# Fitting a minibinder to a charged and hydrophobic surface on a TrmB domain

The site posed a problem of mixed chemistry: its helices displayed alanine, leucine, isoleucine and valine side chains among lysines and arginines. A binder had to cover the nonpolar surface without stranding the nearby charges away from water or a polar partner. The target was a transcription regulator TrmB N-terminal domain-containing protein from a marine sediment metagenome, and the starting design was an 85-residue minibinder.

Target sequence: MNNNSEKTMLSEKELKASNALKRLGIPKMENIILLCLFEKEGLTAREIERTADLRQPEVSQSVNALKRKGWIKASSIRKDGKGRPYDRFHLAKSIEEIRADIKGMVQKEIETEKQDMNALYDMLGIET

Starting binder sequence: SQAAKEAKDRADLDKIAKKVLKRDEEELLELGKREGLTEAEIRAKMRELAEETINIAAFIGFDKSFAREAFEKYLDKEGNVVLSQ

Modelled complex:
């Protein structure tokens, strides 16, 4: 459940950007988290949950996917005798490098779909 | 070469525009049946979504004019999708 104060944490411009990235094939939860970190690095998982209006499992799954892509990294600098360290998330490469990676993923997705359709059309005898 | 990269980007944007416009039209027509949207409302929303997608294509590194050219080839100013071009 979002209210107006929660919506001001994620701007209308960021929401539109997230929706457009999803239409280009980048998973929505991942792109929302990435956009949050573009604006402010060092967020904890709980801060991401609030800012992005996502639940803990969604944040955990999406953060792991972003780490696998090499776009974000975690740091754990908290030391106390009673609690677990808290991860804070940062960009693992420049924003420009990440944008280029996204472009490449979009282009690769298009190439893969073309190859799949051409193979099907060859089986059916349809020229492409 | 730069010319080869631009040619590839234009070809990729052409495929992106066709894919996105087809999917957006299908989704908006389905939404229109459920919500009672008029044809004019659907066409206006098609233009809005296309502009958002053009802006994000530019953000991730495509030339914005190439992106706009690709989308406007298959979406007219009234918001009709014309994929037969």
């Amino acid at each position: 459940m979002n209210n107006n104060s929660e919506k001001t944490m994620l701007s209308e411009k960021e929401l539109k950007a997230s929706n457009a990235l999803k239409r280009l094939g980048i998973p929505k939860m991942e792109n929302i988290i990435l956009l949050c970190l573009f604006e402010k690095e060092g967020l904890t998982a709980r801060e991401i949950e609030r800012t992005a209006d996502l639940r803990q499992p969604e944040v955990s799954q999406s953060v792991n996917a972003l780490k696998r892509k090499g776009w974000i990294k975690a740091s754990s600098i908290r030391k106390d005798g009673k609690g677990r360290p808290y991860d804070r998330f940062h960009l693992a490469k420049s924003i420009e490098e990440i944008r280029a990676d996204i472009k490449g993923m979009v282009q690769k997705e298009i190439e893969t779909e073309k190859q799949d359709m051409n193979a099907l059309y060859d089986m059916l005898g349809i020229e492409t | 070469s730069q010319a080869a990269k631009e040619a590839k980007d234009r070809a990729d944007l052409d495929k992106i525009a066709k894919k996105v416009l087809k999917r957006d039209e299908e989704e908006l027509l389905e939404l229109g049946k459920r919500e009672g949207l008029t044809e004019a409302e659907i066409r206006a929303k098609m233009r809005e979504l296309a502009e958002e997608t053009i802006n994000i294509a530019a953000f991730i590194g495509f030339d914005k004019s190439f992106a706009r050219e690709a989308f406007e080839k298959y979406l007219d100013k009234e918001g009709n999708v014309v994929l037969s071009q």

Every structure and every effect on binding described here came from computation rather than experiment.

In the starting model, the binder's first helix ran past target Val106, Gln107, Ile110 and Glu113. Its second helix lay against the target stretch from Lys16 to Leu24 and continued toward target Arg99 and Lys103, where it gave way to a loop. Each variant made one change to the template, meaning the best design up to that point.

## Glu52 to Ile

Glu52, in the binder's second helix, lay against target Lys16 and formed a salt bridge with target Arg23. Replacing it with isoleucine was predicted to destabilize the complex greatly. The variant could not be placed reliably on the target, so its contacts were unknown. Removing a negative charge from between two basic side chains was the likely cause.

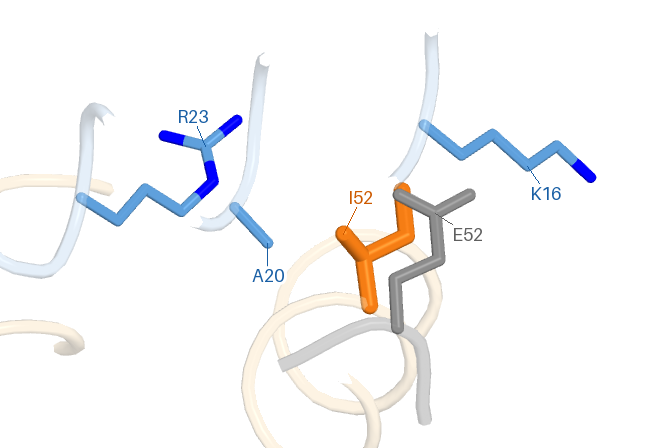
Binder Glu52 (gray) to Ile (orange), with target Lys16, Ala20 and Arg23 in blue. The close-ups each come from a single predicted structure, whose polar contacts are dashed; the text counts only contacts that most of the models share.

## Thr53 to Pro

The neighboring binder residue, Thr53, hydrogen-bonded to target Arg23 and touched target Leu24. Proline here was predicted to be very harmful, and no dependable binding mode emerged. Proline lacks the backbone NH that a helix needs, so it probably distorted the second helix as well as removing the hydroxyl.

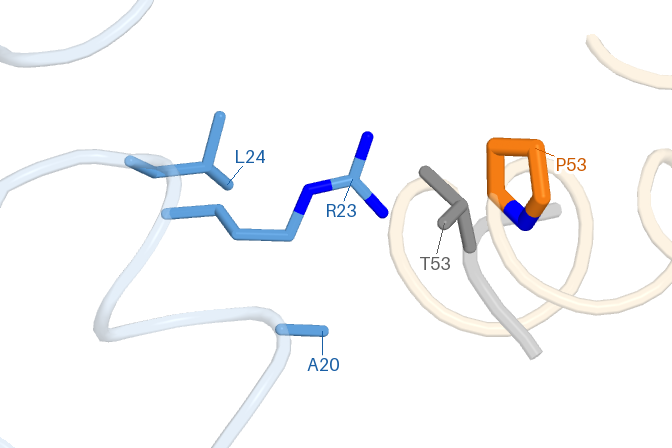
Binder Thr53 to Pro, beside target Ala20, Arg23 and Leu24.

## Phe62 to Ala

From the binder's loop, Phe62 rested on target Lys103 and Gln107. Cutting it back to alanine was predicted to destabilize the complex severely, leaving the binder's position uncertain. Long polar side chains have methylene groups that a ring can cover, and a lone methyl presumably could not reach them.

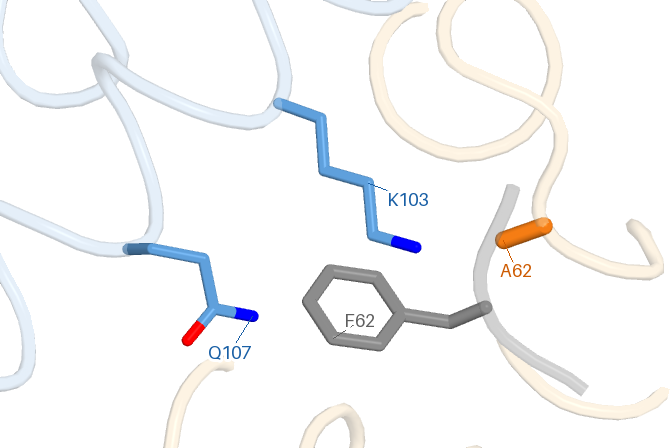
Binder Phe62 to Ala, with target Lys103 and Gln107.

## Ile56 to Leu

Ile56, in the binder's second helix, sat in a hydrophobic patch formed by target Ala17, Ala20, Leu21 and Leu24. Its isomer leucine was predicted to be highly harmful and gave no trustworthy model of the complex. The two residues share size and nonpolar character but branch at different carbons, which pointed to shape as the problem.

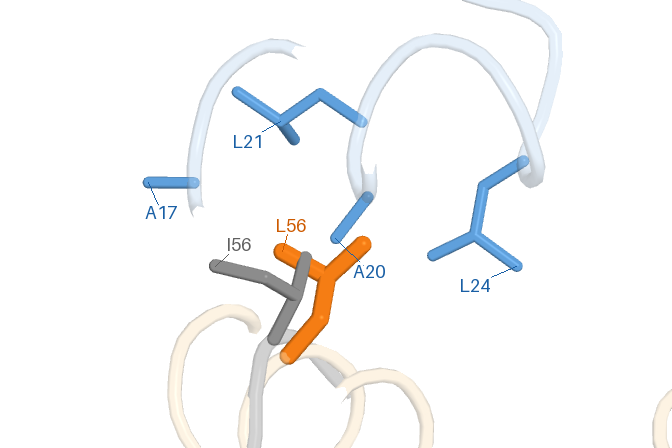
Binder Ile56 to Leu, among target Ala17, Ala20, Leu21 and Leu24.

## Glu52 to Leu

Leucine took the place of binder Glu52, between target Lys16 and Arg23. A large destabilization was predicted, with no well-defined docking. Leucine suits helices better than isoleucine does, so their similar outcomes suggested that the missing carboxylate mattered more than helix stability.

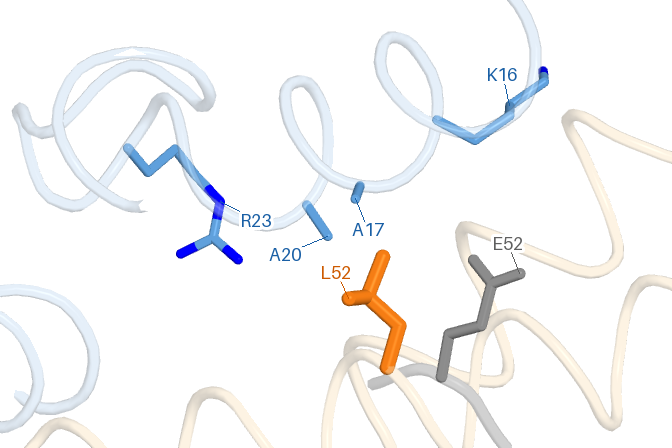
Binder Glu52 to Leu, near target Lys16, Ala17, Ala20 and Arg23.

## Glu48 to Asp

One turn earlier in the same helix, binder Glu48 only grazed target Lys16. Shortening it to aspartate was predicted to be harmful, though less so than the preceding changes. Asp48 kept no consistent contact with the target. The charge was unchanged, but it may have been held too far from the lysine to contribute as much.

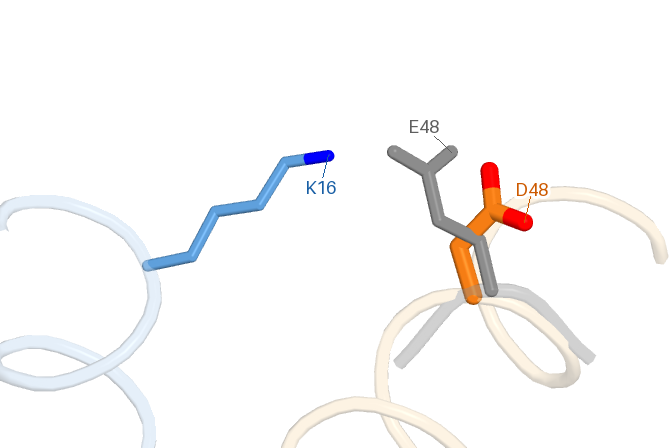
Binder Glu48 to Asp, with target Lys16.

## Phe62 to Leu

This variant put leucine where binder Phe62 had covered target Lys103 and Gln107. The change was predicted to destabilize the complex strongly, and the bound arrangement was unresolved. Together with the alanine result, this suggested that hydrophobicity was insufficient without the breadth or flatness of the ring.

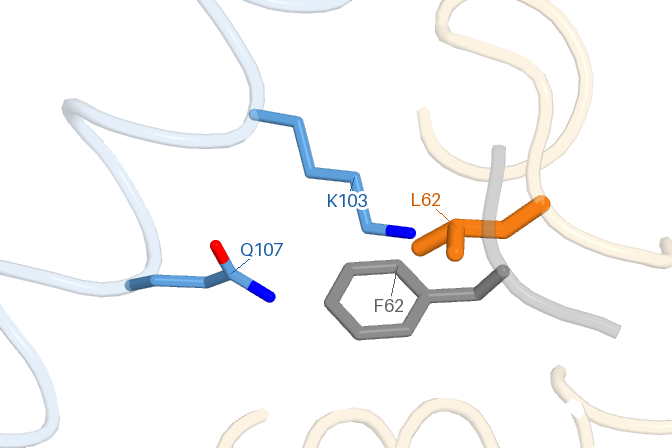
Binder Phe62 to Leu, beside target Lys103 and Gln107.

## Glu52 to Lys

Lysine reversed the charge of binder Glu52, the neighbor of target Lys16 and salt-bridge partner of target Arg23. It was predicted to be very harmful. No reliable contacts could be read from the model, but an attraction had plausibly become a repulsion.

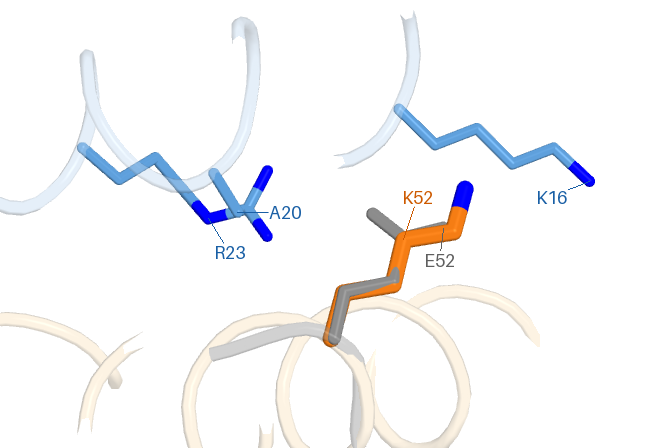
Binder Glu52 to Lys, with target Lys16, Ala20 and Arg23.

## Leu49 to Phe

Leu49, in the binder's second helix, leaned on target Arg23 and hydrogen-bonded to it through the backbone. Phenylalanine was predicted to stabilize the complex, and this variant replaced the starting design as the template. Phe49 still lay against the arginine, although the backbone hydrogen bond and the one from binder Thr53 both disappeared. Better coverage of the arginine by a larger, more polarizable side chain may have outweighed those losses.

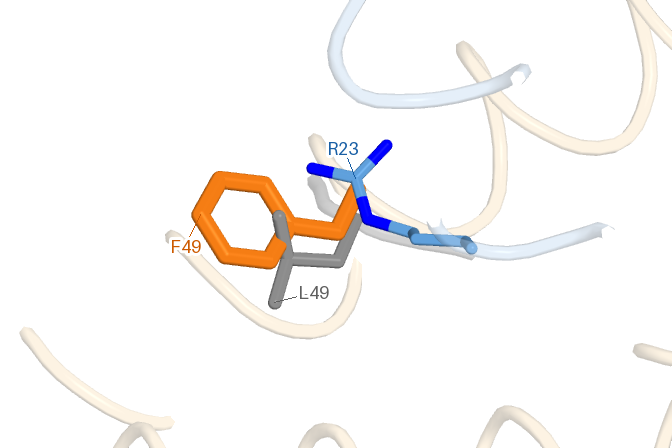
Binder Leu49 to Phe, next to target Arg23.

## Ile60 to Gly

At the end of the binder's second helix, Ile60 contacted target Ile102 and Lys103. The change to glycine was predicted to be severely harmful, and the variant found no convincing position on the target. Deleting the side chain probably left a gap in the interface, and glycine's flexibility may also have frayed the helix.

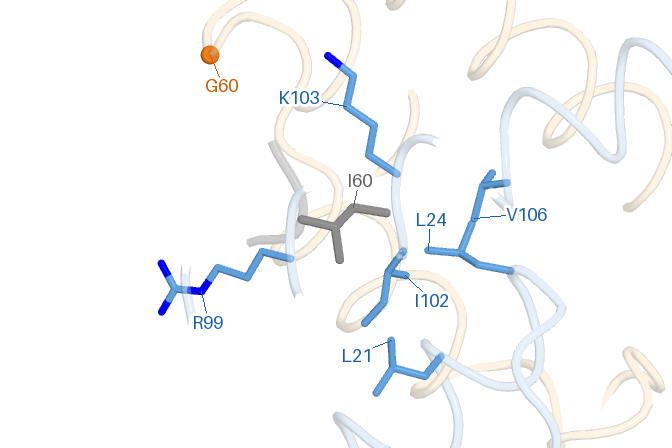
Binder Ile60 to Gly, laid onto the template's pose, with target Leu21, Leu24, Arg99, Ile102, Lys103 and Val106.

## Glu48 to Tyr

Binder Glu48, still in only glancing contact with target Lys16, became tyrosine. The complex was predicted to be greatly destabilized, and its geometry could not be established. So faint an original contact did not explain so large an effect, although this result and the aspartate one both fitted a need for negative charge within reach of the lysine.

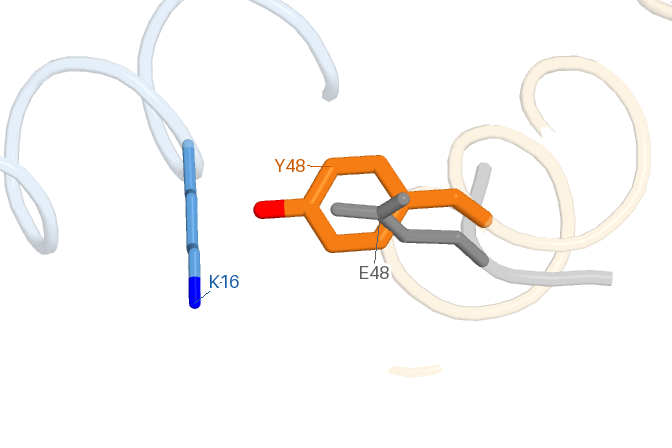
Binder Glu48 to Tyr, near target Lys16.

## Phe49 to Met

Methionine replaced the ring of binder Phe49, which lay against target Arg23. The change was predicted to be harmless but no real gain, so the template kept phenylalanine. Met49 held the arginine contact, and the hydrogen bonds from its backbone and from binder Thr53 returned. Those bonds therefore did not seem decisive, and either of these polarizable side chains apparently covered the arginine well.

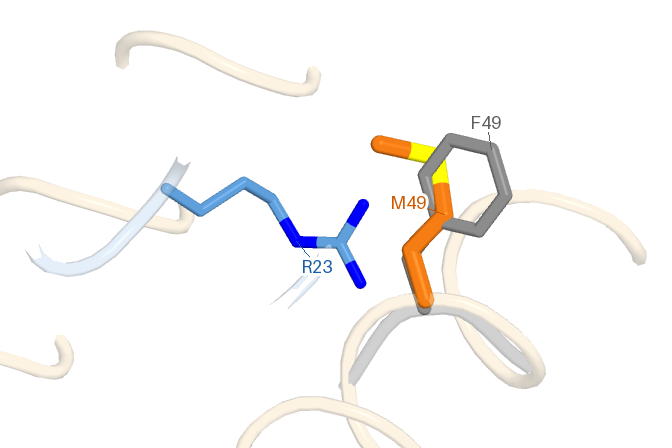
Binder Phe49 to Met, with target Arg23.

## Ile56 to Met

Binder Ile56, on the patch of target Ala17, Ala20, Leu21 and Leu24, was changed to methionine. This was predicted to be helpful, and Met56 joined Phe49 in the template. Methionine touched the same target residues, so new partners did not explain the gain. Its flexible, unbranched chain may have followed the surface more closely than either isoleucine or leucine could.

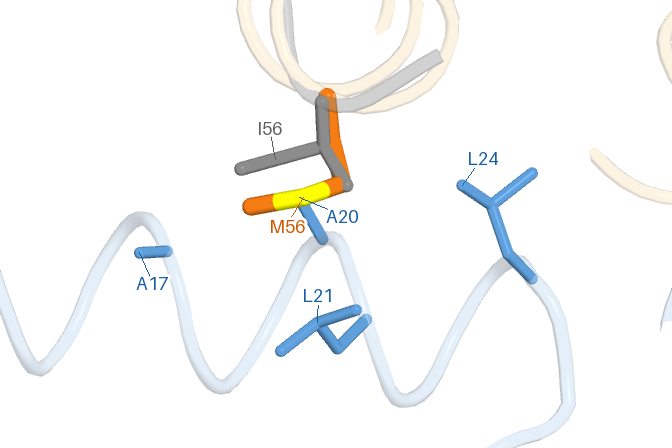
Binder Ile56 to Met, among target Ala17, Ala20, Leu21 and Leu24.

## Arg47 to Lys

Arg47, in the binder's second helix, had no lasting contact with the target. Lysine was predicted to be neutral, and the template stayed as it was. Lys47 did not engage the target either, and exchanging one positive residue for another outside the interface presumably disturbed little.

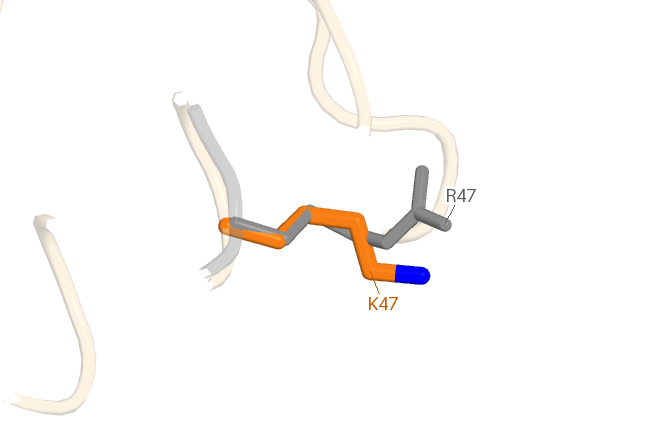
Binder Arg47 to Lys, with no target residue close enough to be drawn.

## Met56 to Leu

Leucine was tried at binder position 56 again, now replacing the methionine that touched target Ala17, Ala20, Leu21 and Leu24. It was predicted to destabilize the complex sharply, and the binder's placement became unreliable. Leucine had now fared poorly with either leucine or phenylalanine at binder position 49, strengthening the inference that a fork at the gamma carbon did not suit this patch.

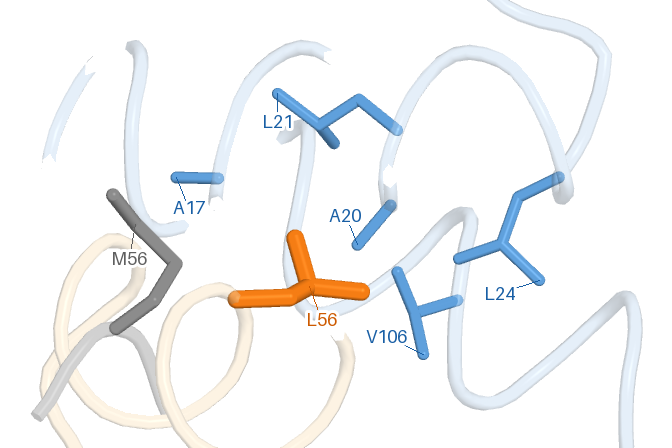
Binder Met56 to Leu, with target Ala17, Ala20, Leu21, Leu24 and Val106.

## Arg23 to Gln

The binder's own Arg23, in its first helix, only brushed target Lys22 and target Arg23 in this template. Glutamine was predicted to make little difference and was not carried forward. Gln23 had no persistent target contact, which suggested that the arginine had been contributing little on balance.

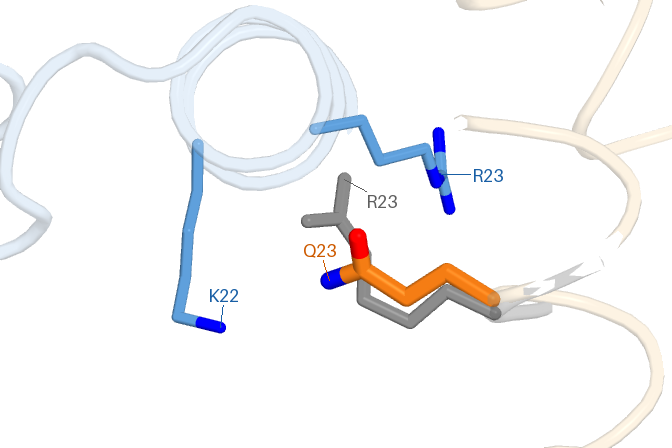
Binder Arg23 to Gln, near target Lys22 and target Arg23.

## Phe59 to Trp

Phe59, late in the binder's second helix, pressed against target Phe38 and Arg99, and its backbone hydrogen-bonded to that arginine. Tryptophan was predicted to be neither helpful nor harmful, so Phe59 stayed. Trp59 preserved those interactions and also reached target Ile95. The added contact may have been too peripheral to matter.

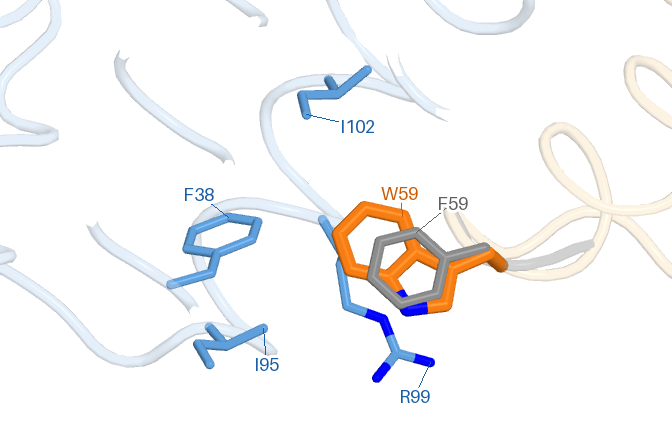
Binder Phe59 to Trp, with target Phe38, Ile95, Arg99 and Ile102.

## Glu52 to Arg

Arginine replaced binder Glu52, which still touched target Lys16 and paired with target Arg23. The change was predicted to be strongly destabilizing. Arg52 lay against the lysine, bringing like charges together, and the bridge to target Arg23 was gone. A salt bridge that binder Glu48 had by then formed with target Lys16 was also lost, so the charge reversal appeared to disrupt a small electrostatic network.

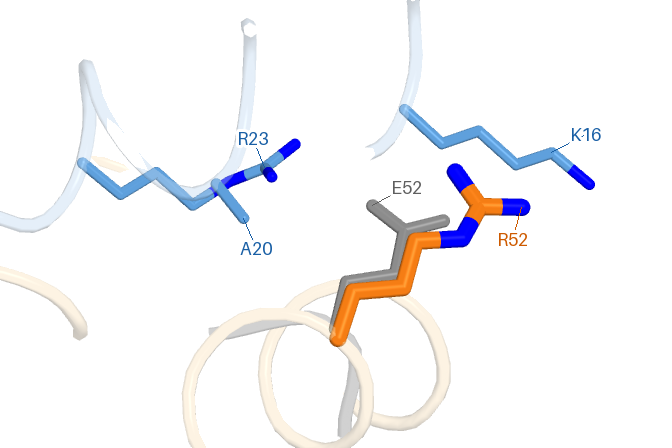
Binder Glu52 to Arg, beside target Lys16, Ala20 and Arg23.

## Glu52 to Tyr

Tyrosine put a ring and a hydroxyl where binder Glu52 had met target Lys16 and Arg23. It was predicted to be very harmful, and no credible bound structure resulted. Although tyrosine can interact favorably with cations, it apparently could not substitute for a negative charge here.

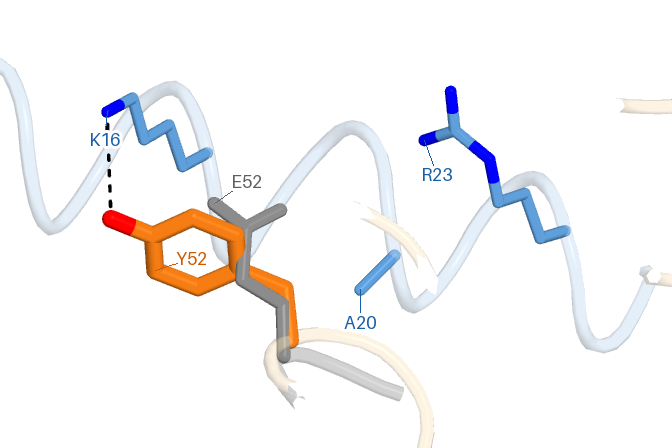
Binder Glu52 to Tyr, with target Lys16, Ala20 and Arg23.

## The final design: Leu49 to Phe and Ile56 to Met

The best design carried two changes, Leu49 to Phe and Ile56 to Met. Together they were predicted to stabilize the complex greatly relative to the start, and the interface was modelled with confidence.

Final binder sequence: SQAAKEAKDRADLDKIAKKVLKRDEEELLELGKREGLTEAEIRAKMREFAEETINMAAFIGFDKSFAREAFEKYLDKEGNVVLSQ

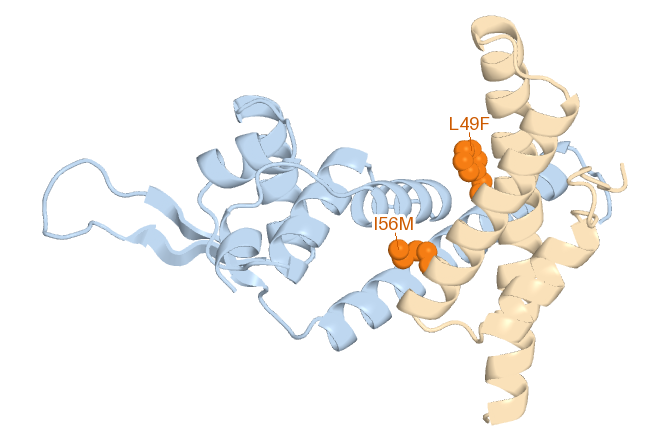
The whole final complex, with the target in pale blue, the binder in pale orange, and binder Phe49 and Met56 as orange spheres.

## What this target wants from a binder

The predictions favored a closely fitted nonpolar face on the binder's second helix and the following loop. Binder position 56 did best with methionine against target Ala17, Ala20, Leu21 and Leu24, with isoleucine second. Position 49 favored phenylalanine or methionine over target Arg23, and position 59 accepted phenylalanine or tryptophan beside target Phe38 and Arg99. Around target Lys103, the predictions supported keeping the bulk of binder Ile60 and the ring of binder Phe62.

They also favored glutamates at binder positions 48 and 52, paired with target Lys16 and Arg23 respectively. The binder's first helix added salt bridges through Asp9, Lys19 and Asp24 and nonpolar contact through Ile16, but no variant tested these. Binder positions 23 and 47 each tolerated the one change tried.

The binder changes to avoid, by these predictions, were an uncharged or positive residue at 52, aspartate or tyrosine at 48, proline at 53, leucine at 56, glycine at 60, and an aliphatic replacement for the ring at 62. Even conservative changes carried a predicted cost where side-chain shape or reach appeared to matter.